# Substitutions in a nanobody against a J domain-containing protein

The target is a J domain-containing protein from Bilateria, possibly a single domain of it.

Target sequence: LDYYNVLEIAQTANEGEIKKAYRKMALKWHPDKNPGNKEEAEAKFKEISEAYEVLSDKEKREIYNKYGKNGLTNGQAQAHFNHFTFRDPFDVFREVFESMDPFVDFFTPCL

Starting nanobody, numbered sequentially: QVQLVESGGGVVQAGGSLRLSCAASGSTDGIDFMAWYRQAPGNVRRLVAAIFVRGGIPNYEDSVRGRFTISRDNAENTVSLQMNSLKPEDTAIYYCNVIIVDEEPDELYDSWGQGTQVTVSS

Here is the predicted structure of the unmutated complex.
């Protein structure tokens, strides 16, 4: 829903599409690329990071699809989300760009 | 469409140096990100060094910081990696990567070089 709009992807997006969308949006809104509007860029970058953390994790995505943001934040959806917190957006960025999986990151869209 | 031509790989003794070069051609307007990755057998490609085209400090993998230097020639759309004090664990295929993020259409385009082998013997 809201996270799918943040990354500008369909609700049917696969792992590769989610990661590619994250990379696009994260580079577009990276504070270093947006020096004249750093506060807005940081806010967007944070939203993009949060969307990726939820949508890239199969279990969190399933809860989000079923219950929306409320399922993630109220802690009542499943016990394993009682302690969920979002990471520093720059740590998410580093993790995504630090390594590349050829079957997810480099595979052509035609499967 | 961006084409990347890599050069400078080879075999070198531990402690030695190599300079990798990557020339981008074709539709090079809008390149946002230039990087070197490396891949050892059985592993995924891992970032070695990266630079944003429009500023920022170059980023380095911790294991190469102080030994490797990424640089960009603005006039030639070329990114280089100077590798000093090479160690056997630096042995890998090194790949040049550029990323273009367009706004119309709103798309990300990856380009990768063919890879160049760097082998560091003890």
């Amino acid at each position: 829903l809201d996270y799918y709009n943040v990354l500008e992807i369909a609700q049917t997006a696969n792992e590769g599409e989610i990661k590619k969308a994250y990379r696009k949006m994260a580079l577009k809104w990276h504070p270093d690329k947006n020096p004249g509007n750093k506060e807005e860029a940081e806010a967007k970058f944070k939203e993009i990071s949060e969307a990726y953390e939820v949508l890239s994790d199969k279990e969190k995505r399933e809860i989000y699809n079923k219950y929306g943001k409320n399922g993630l934040t109220n802690g009542q959806a499943q016990a394993h989300f009682n302690h969920f917190t979002f990471r520093d957006p720059f740590d998410v960025f580093r993790e995504v760009f630090e390594s590349m999986d050829p079957f997810v990151d480099f595979f052509t869209p035609c499967l | 469409q961006v084409q990347l031509v890599e050069s400078g790989g080879g075999v070198v003794q531990a402690g030695g140096s190599l300079r990798l070069s990557c020339a981008a051609s074709g539709s090079t307007d809008g390149i946002d990100f230039m990087a070197w990755y490396r891949q050892a057998p059985g592993n995924v490609r891992r970032l070695v060094a990266a630079i944003f085209v429009r500023g920022g400090i170059p980023n380095y993998e911790d294991s190469v910081r102080g030994r490797f230097t990424i640089s960009r020639d603005n006039a030639e759309n070329t990114v280089s990696l100077q590798m000093n004090s090479l160690k056997p664990e630096d042995t890998a295929i090194y790949y040049c990567n550029v990323i273009i993020v367009d706004e119309e259409p709103d798309e990300l385009y990856d380009s990768w070089g063919q890879g160049t082998q760097v082998t560091v013997s003890s």

All structures and changes in binding here come from computation, not experiment.

## Asn52, Pro101 and Trp108

Problem: The nanobody gets asparagine in place of Phe52 (CDR2), proline in place of Val101 and tryptophan in place of Leu108 (both CDR3). The originals touch, respectively, the target's Phe93, its Lys24 and Leu27, and its Lys20, Arg23 and Lys24. How does binding respond?

Solution: The mutant is predicted to be damaging and has no reliable pose. Reshaping three hydrophobic contacts at once may spoil the fit.

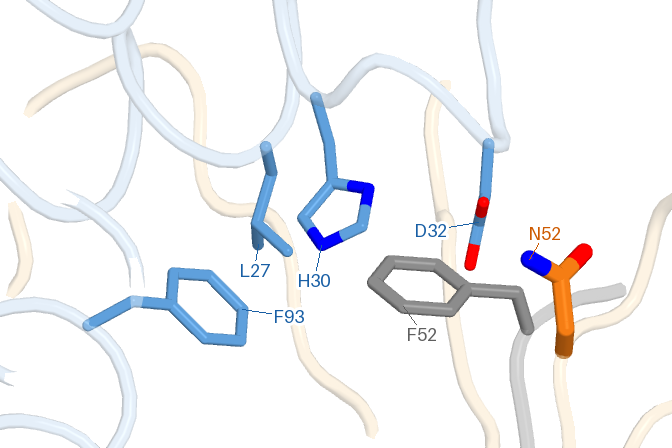
Asparagine in place of Phe52, overlaid on the earlier pose (old side chain gray, new orange), with target Leu27, His30, Asp32 and Phe93 in blue. Dashes in these pictures mark polar contacts in a single prediction; the discussion ignores those that don't recur across predictions.

## His32, Ile52 and Gln108

Problem: Nanobody Asp32 (CDR1) forms a salt bridge with target Lys33. What about histidine in its place, with isoleucine in place of Phe52 and glutamine in place of Leu108?

Solution: Severe damage is predicted, with no dependable placement. Losing aromatic and aliphatic packing may contribute.

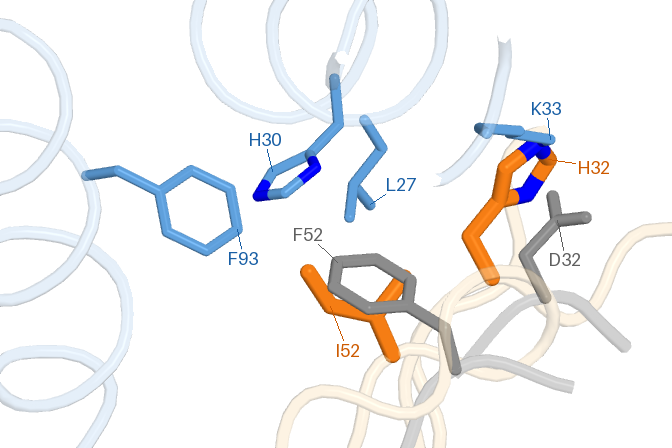
Ile52 and His32 near target Leu27, His30, Lys33 and Phe93.

## Tyr33, Arg57, Val100 and Asp107

Problem: This mutant has tyrosine in place of Phe33 (CDR1), arginine in place of Ile57 (CDR2), and, in CDR3, valine in place of Ile100 and aspartate in place of Glu107. Phe33 lies against target Phe97, Glu107 grazes target Lys20 and Lys24, and neither isoleucine makes lasting contact. What follows?

Solution: The set is predicted to be advantageous and becomes the incumbent, the best design so far. Tyr33 touches target Leu27 as well as Phe97, Arg57 forms a salt bridge with target Asp32, and Asp107 forms one with target Lys20. Val100 remains uninvolved. Better charge pairing and broader packing probably share the credit.

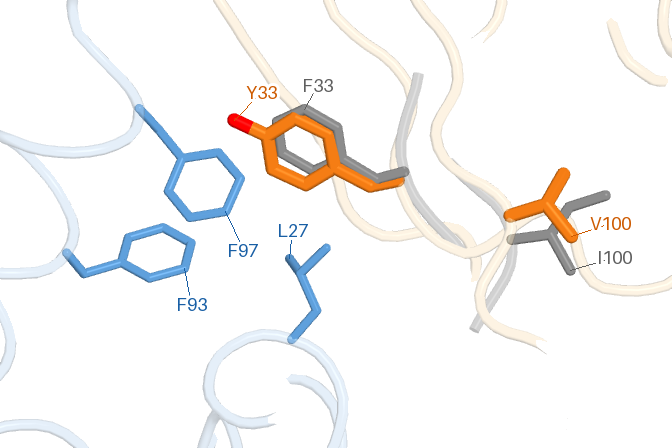
Tyr33 and Val100 with target Leu27, Phe93 and Phe97.

## Lys54, Met55 and Thr57

Problem: In CDR2, Arg54 brushes target Asp32 and Lys33, while Gly55 brushes that same aspartate, Arg57's partner. What comes of lysine in place of Arg54, methionine in place of Gly55 and threonine in place of Arg57?

Solution: The prediction is that they are damaging. Met55 settles against target Asp32 and Pro35, but Lys54 makes no lasting contact and Thr57 only skims the aspartate. The new packing apparently cannot repay the lost salt bridge.

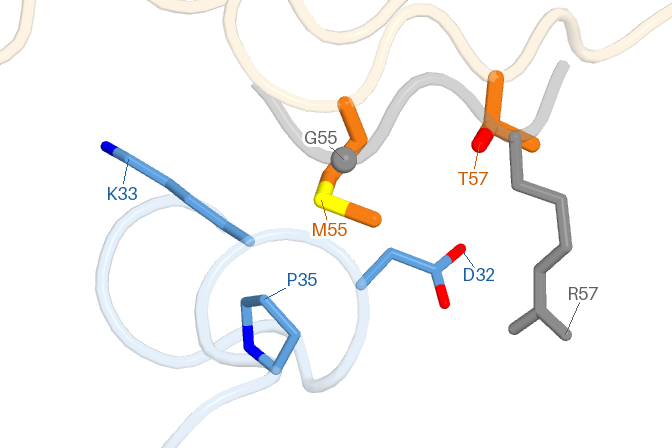
Met55 and Thr57 beside target Asp32, Lys33 and Pro35.

## Trp52, Trp57 and Glu107

Problem: The incumbent's Phe52 rests on target Leu27, His30 and Asp32, while Arg57 and Asp107 form salt bridges. How does it fare with tryptophan in place of both Phe52 and Arg57, and glutamate in place of Asp107?

Solution: This is predicted to be very damaging, and the pose is uncertain. Two bulky rings may crowd CDR2, which also loses a positive charge.

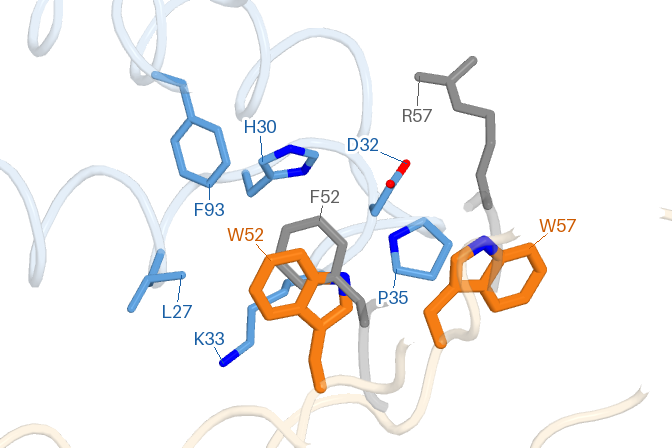
Trp52 and Trp57 near target Leu27, His30, Asp32 and Lys33.

## Ile32, Asn106 and Tyr110

Problem: Consider isoleucine in place of Asp32 and, in CDR3, asparagine in place of Asp106 and tyrosine in place of Asp110. These aspartates pair with target Lys33, Lys24 and Arg23, respectively, though Asp106 also sits near the like-charged target Glu8. What is the net effect?

Solution: The mutant is predicted to be severely damaging, with no trustworthy pose. Removing three acids probably weakens attraction to this basic surface.

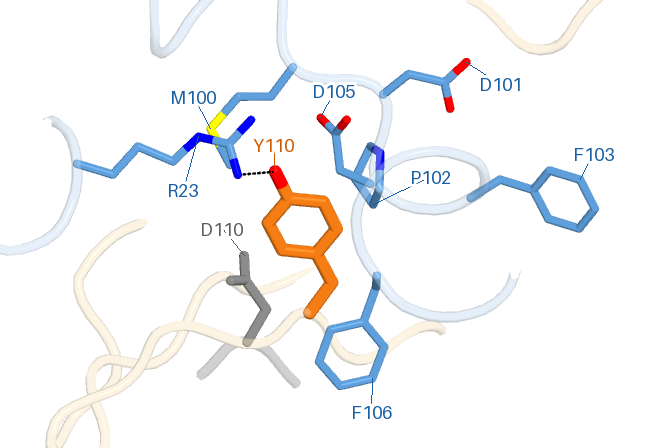
Tyr110 near target Arg23, Met100 and Phe106.

## Gly33, Met52, Asn55 and Thr106

Problem: Tyr33 and Phe52 both touch target Leu27, Gly55 grazes target Asp32, and Asp106 pairs with target Lys24. What happens with glycine in place of Tyr33, methionine in place of Phe52, asparagine in place of Gly55 and threonine in place of Asp106?

Solution: Heavy damage is predicted, and no clear pose emerges. Two rings and a charge disappear together, so any could be responsible.

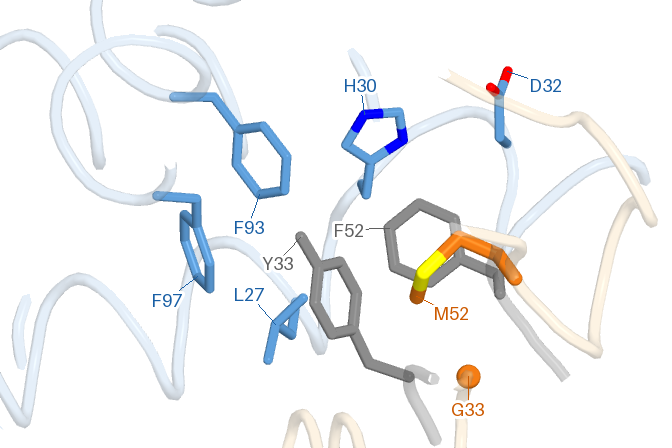
Met52 and Gly33, overlaid on the incumbent's pose, with target Leu27, His30, Phe93 and Phe97.

## Ser29, Ala53 and Ser54

Problem: Nanobody Asp29 (CDR1) and Val53 (CDR2) make no lasting contact, and Arg54 only brushes target Asp32 and Lys33. What about serine in place of Asp29, alanine in place of Val53 and serine in place of Arg54?

Solution: Predicted to be advantageous, this mutant becomes the incumbent. Ser29 and Ala53 stay uninvolved, and Ser54 skims target Lys33. Phe52 gains contact with that lysine, while framework Arg46 loses contact with target Ser99. Removing a positive charge near the lysine may help, but the contacts give no clear explanation.

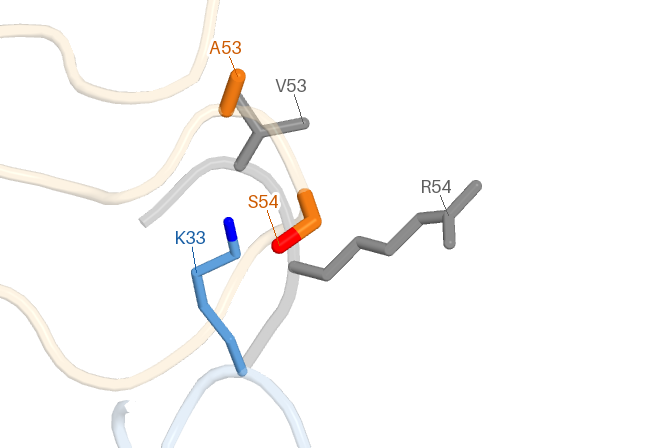
Ser54 and Ala53 with target Lys33.

## Tyr52, Ala107 and Pro108

Problem: Phe52 now touches target Leu27, His30, Asp32 and Lys33. Asp107 pairs with target Lys20, to which Leu108's backbone hydrogen-bonds. How do tyrosine in place of Phe52, alanine in place of Asp107 and proline in place of Leu108 perform?

Solution: They are predicted to be highly damaging, leaving the pose unresolved. Alanine has no charge and proline no backbone NH, so the hold on target Lys20 may suffer.

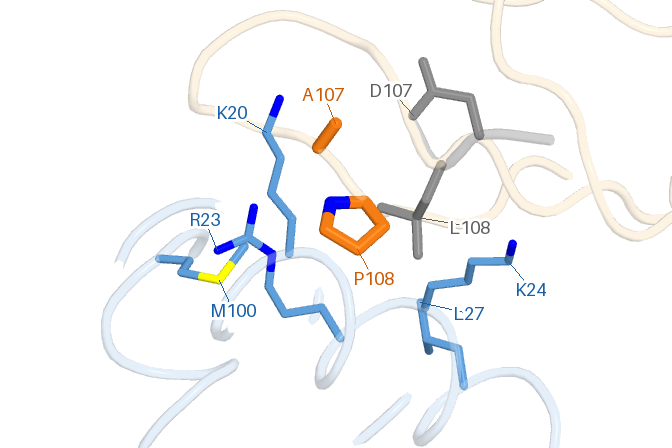
Pro108 and Ala107 near target Lys20, Arg23 and Lys24.

## Phe33, Asp99 and Asn110

Problem: Tyr33 and Ile99 (CDR3) both lean on target Leu27, and Asp110 pairs with target Arg23. What results from phenylalanine in place of Tyr33, aspartate in place of Ile99 and asparagine in place of Asp110?

Solution: The expected effect is severely damaging, with no credible pose. The starting design binds with Phe33 in its model, so likelier causes are the charge placed against a leucine and the lost salt bridge.

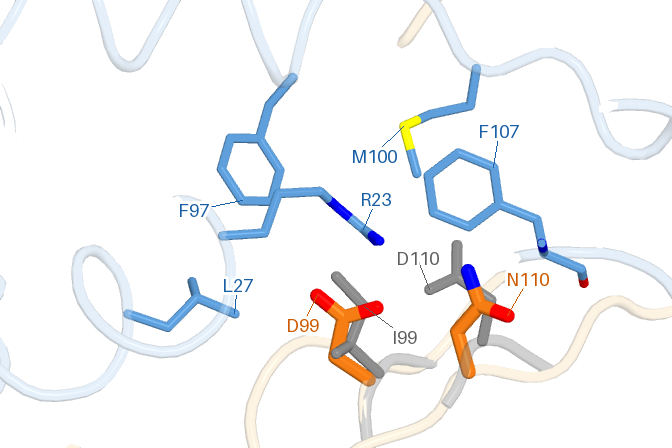
Asn110 and Asp99, overlaid on the incumbent's pose, with target Arg23, Leu27 and Phe97.

## Asn32, Ile101 and Val105

Problem: Nanobody Asp32 pairs with target Lys33, Val101 touches target Lys24, and Pro105 (CDR3) has no lasting contact. What about asparagine in place of Asp32, isoleucine in place of Val101 and valine in place of Pro105?

Solution: The combination is predicted to be advantageous and takes over as incumbent. Asn32 only grazes target Leu27 and Lys33, so that salt bridge seems dispensable. Ile101 reaches target Lys28, Val105 stays uninvolved, and Asp106 gains a hydrogen bond involving the backbone with target Lys24. CDR3 may simply sit better along the helix.

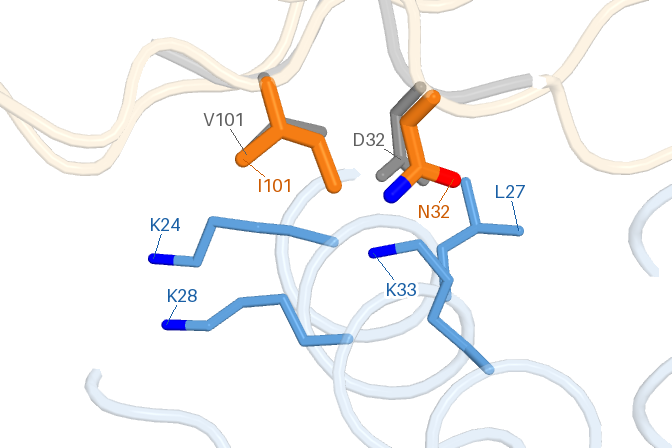
Ile101 and Asn32 with target Lys24, Leu27, Lys28 and Lys33.

## Phe32, Tyr52, Ser59 and Glu101

Problem: Asn32 and Phe52 lie by target Leu27 and Lys33, Asn59 (CDR2) hydrogen-bonds to target Arg94, and Ile101 touches target Lys28. What follows from phenylalanine in place of Asn32, tyrosine in place of Phe52, serine in place of Asn59 and glutamate in place of Ile101?

Solution: This mutant is predicted to be very damaging and cannot be placed reliably. Crowding or lost contacts could be at fault, but the cause is unresolved.

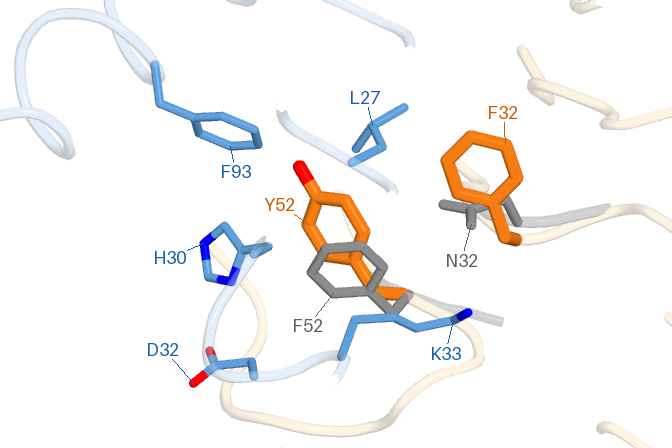
Tyr52 and Phe32, overlaid on the incumbent's pose, with target Leu27, His30, Asp32 and Lys33.

## Gln32, Ile107 and Tyr110

Problem: Asn32 makes only glancing contacts, while Asp107 and Asp110 pair with target Lys20 and Arg23. How do glutamine in place of Asn32, isoleucine in place of Asp107 and tyrosine in place of Asp110 fare?

Solution: Severe damage is the prediction, without a firm pose. Neither CDR3 replacement can form a salt bridge, which probably matters most.

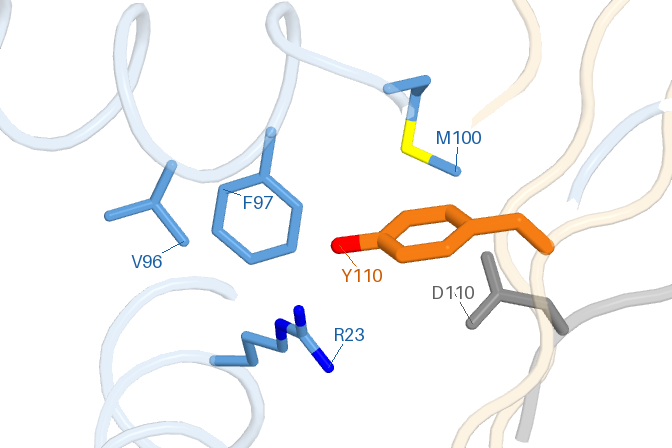
Tyr110 near target Arg23, Phe97 and Met100.

## Phe54, Tyr99 and Asn106

Problem: Ser54 skims target Lys33, Ile99 touches target Leu27 and Phe97, and Asp106 now pairs with target Lys24 and Lys28. What about phenylalanine in place of Ser54, tyrosine in place of Ile99 and asparagine in place of Asp106?

Solution: The mutant is predicted to be highly damaging, and the pose shifts. Phe54 meets target Leu27, His30, Asp32 and Lys33. Tyr99 adds a hydrogen bond to target Arg23, and Asn106 trades its salt bridges for hydrogen bonds to target Glu8 and Lys28. Meanwhile, Tyr33 leaves target Leu27 and Phe93, and framework Tyr37 loses its hydrogen bond to target Phe97's backbone. The larger rings may gain contacts by displacing more useful ones.

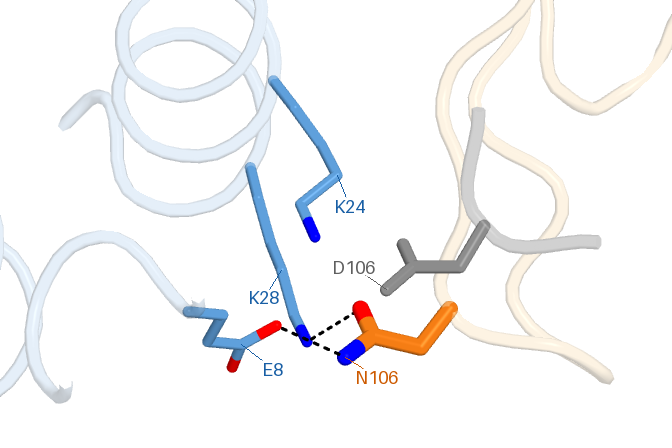
Asn106 with target Glu8, Lys24 and Lys28.

## Trp32, Ser57, Gln106 and Phe108

Problem: Asn32 grazes the target, Arg57 and Asp106 form salt bridges, and Leu108 lies along target Lys20, Arg23 and Lys24. What comes of tryptophan in place of Asn32, serine in place of Arg57, glutamine in place of Asp106 and phenylalanine in place of Leu108?

Solution: Together they are predicted to be severely damaging, with placement uncertain. Lost charge pairs and added bulk are both plausible causes.

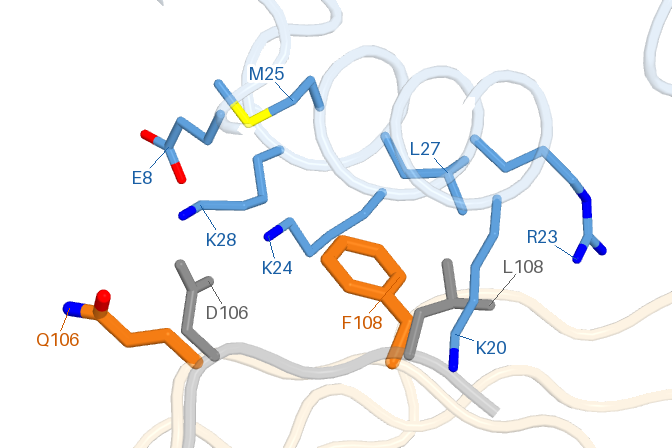
Phe108 and Gln106, overlaid on the incumbent's pose, with target Lys20, Arg23, Lys24 and Lys28.

## Tyr52, Glu106 and Ser107

Problem: Phe52 rests on target Leu27 and His30, among others, while Asp106 and Asp107 pair with target lysines. How does binding respond to tyrosine in place of Phe52, glutamate in place of Asp106 and serine in place of Asp107?

Solution: The set is predicted to be very damaging, and no convincing pose appears. Glutamate keeps the charge, so its extra length, the added hydroxyl at 52 or the lost acid at 107 may be responsible.

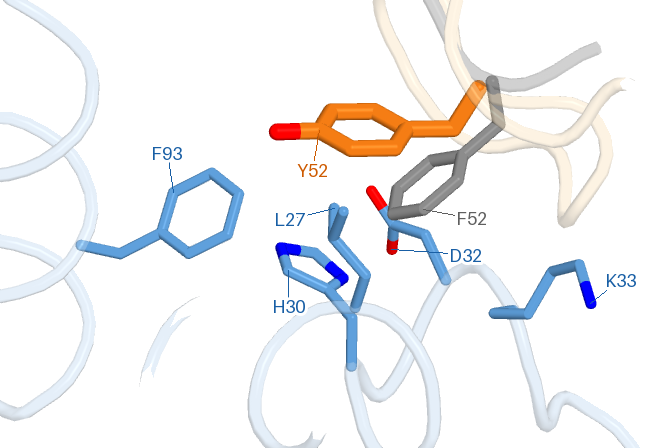
Tyr52, overlaid on the incumbent's pose, with target Leu27, His30, Asp32 and Lys33.

## What this target wants

The best design is the Asn32, Ile101 and Val105 mutant, which also carries the Tyr33, Arg57, Val100 and Asp107 set and the Ser29, Ala53 and Ser54 set. Its predicted binding is far better than the start's, with moderate confidence in the interface.

Final sequence: QVQLVESGGGVVQAGGSLRLSCAASGSTSGINYMAWYRQAPGNVRRLVAAIFASGGRPNYEDSVRGRFTISRDNAENTVSLQMNSLKPEDTAIYYCNVIVIDEEVDDLYDSWGQGTQVTVSS

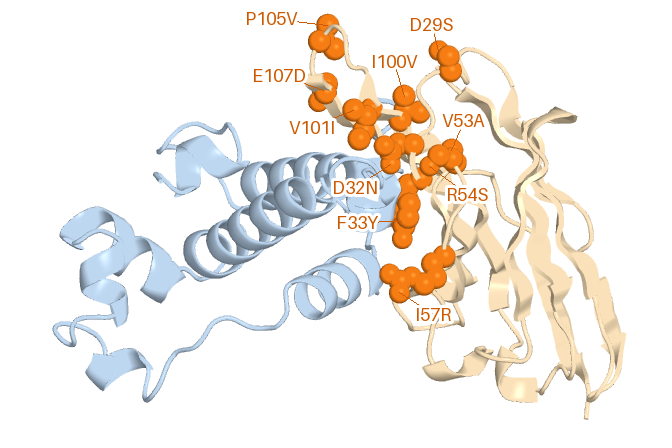
The final complex, with the target pale blue, the nanobody pale orange and substituted side chains as orange spheres.

The predictions favor aspartates at nanobody positions 106, 107 and 110, facing the target's Lys20, Arg23, Lys24 and Lys28, with aliphatic Ile101 and Leu108 alongside. They favor Tyr33 and Ile99 over the target's Leu27 and Phe97, phenylalanine at 52, and Arg57 opposite the target's Asp32. Framework residues Tyr37, Arg45, Leu47 and Trp112, never varied, grip the target's Phe97 to Met100 stretch in the model, while Asn59, Tyr60 and Asp62 engage its Arg94.

The predictions disfavor replacing Phe52 or Leu108, removing CDR3's salt bridges, and putting large rings at 32, 54 or 99. Because substitutions always came in groups, these preferences remain inferences.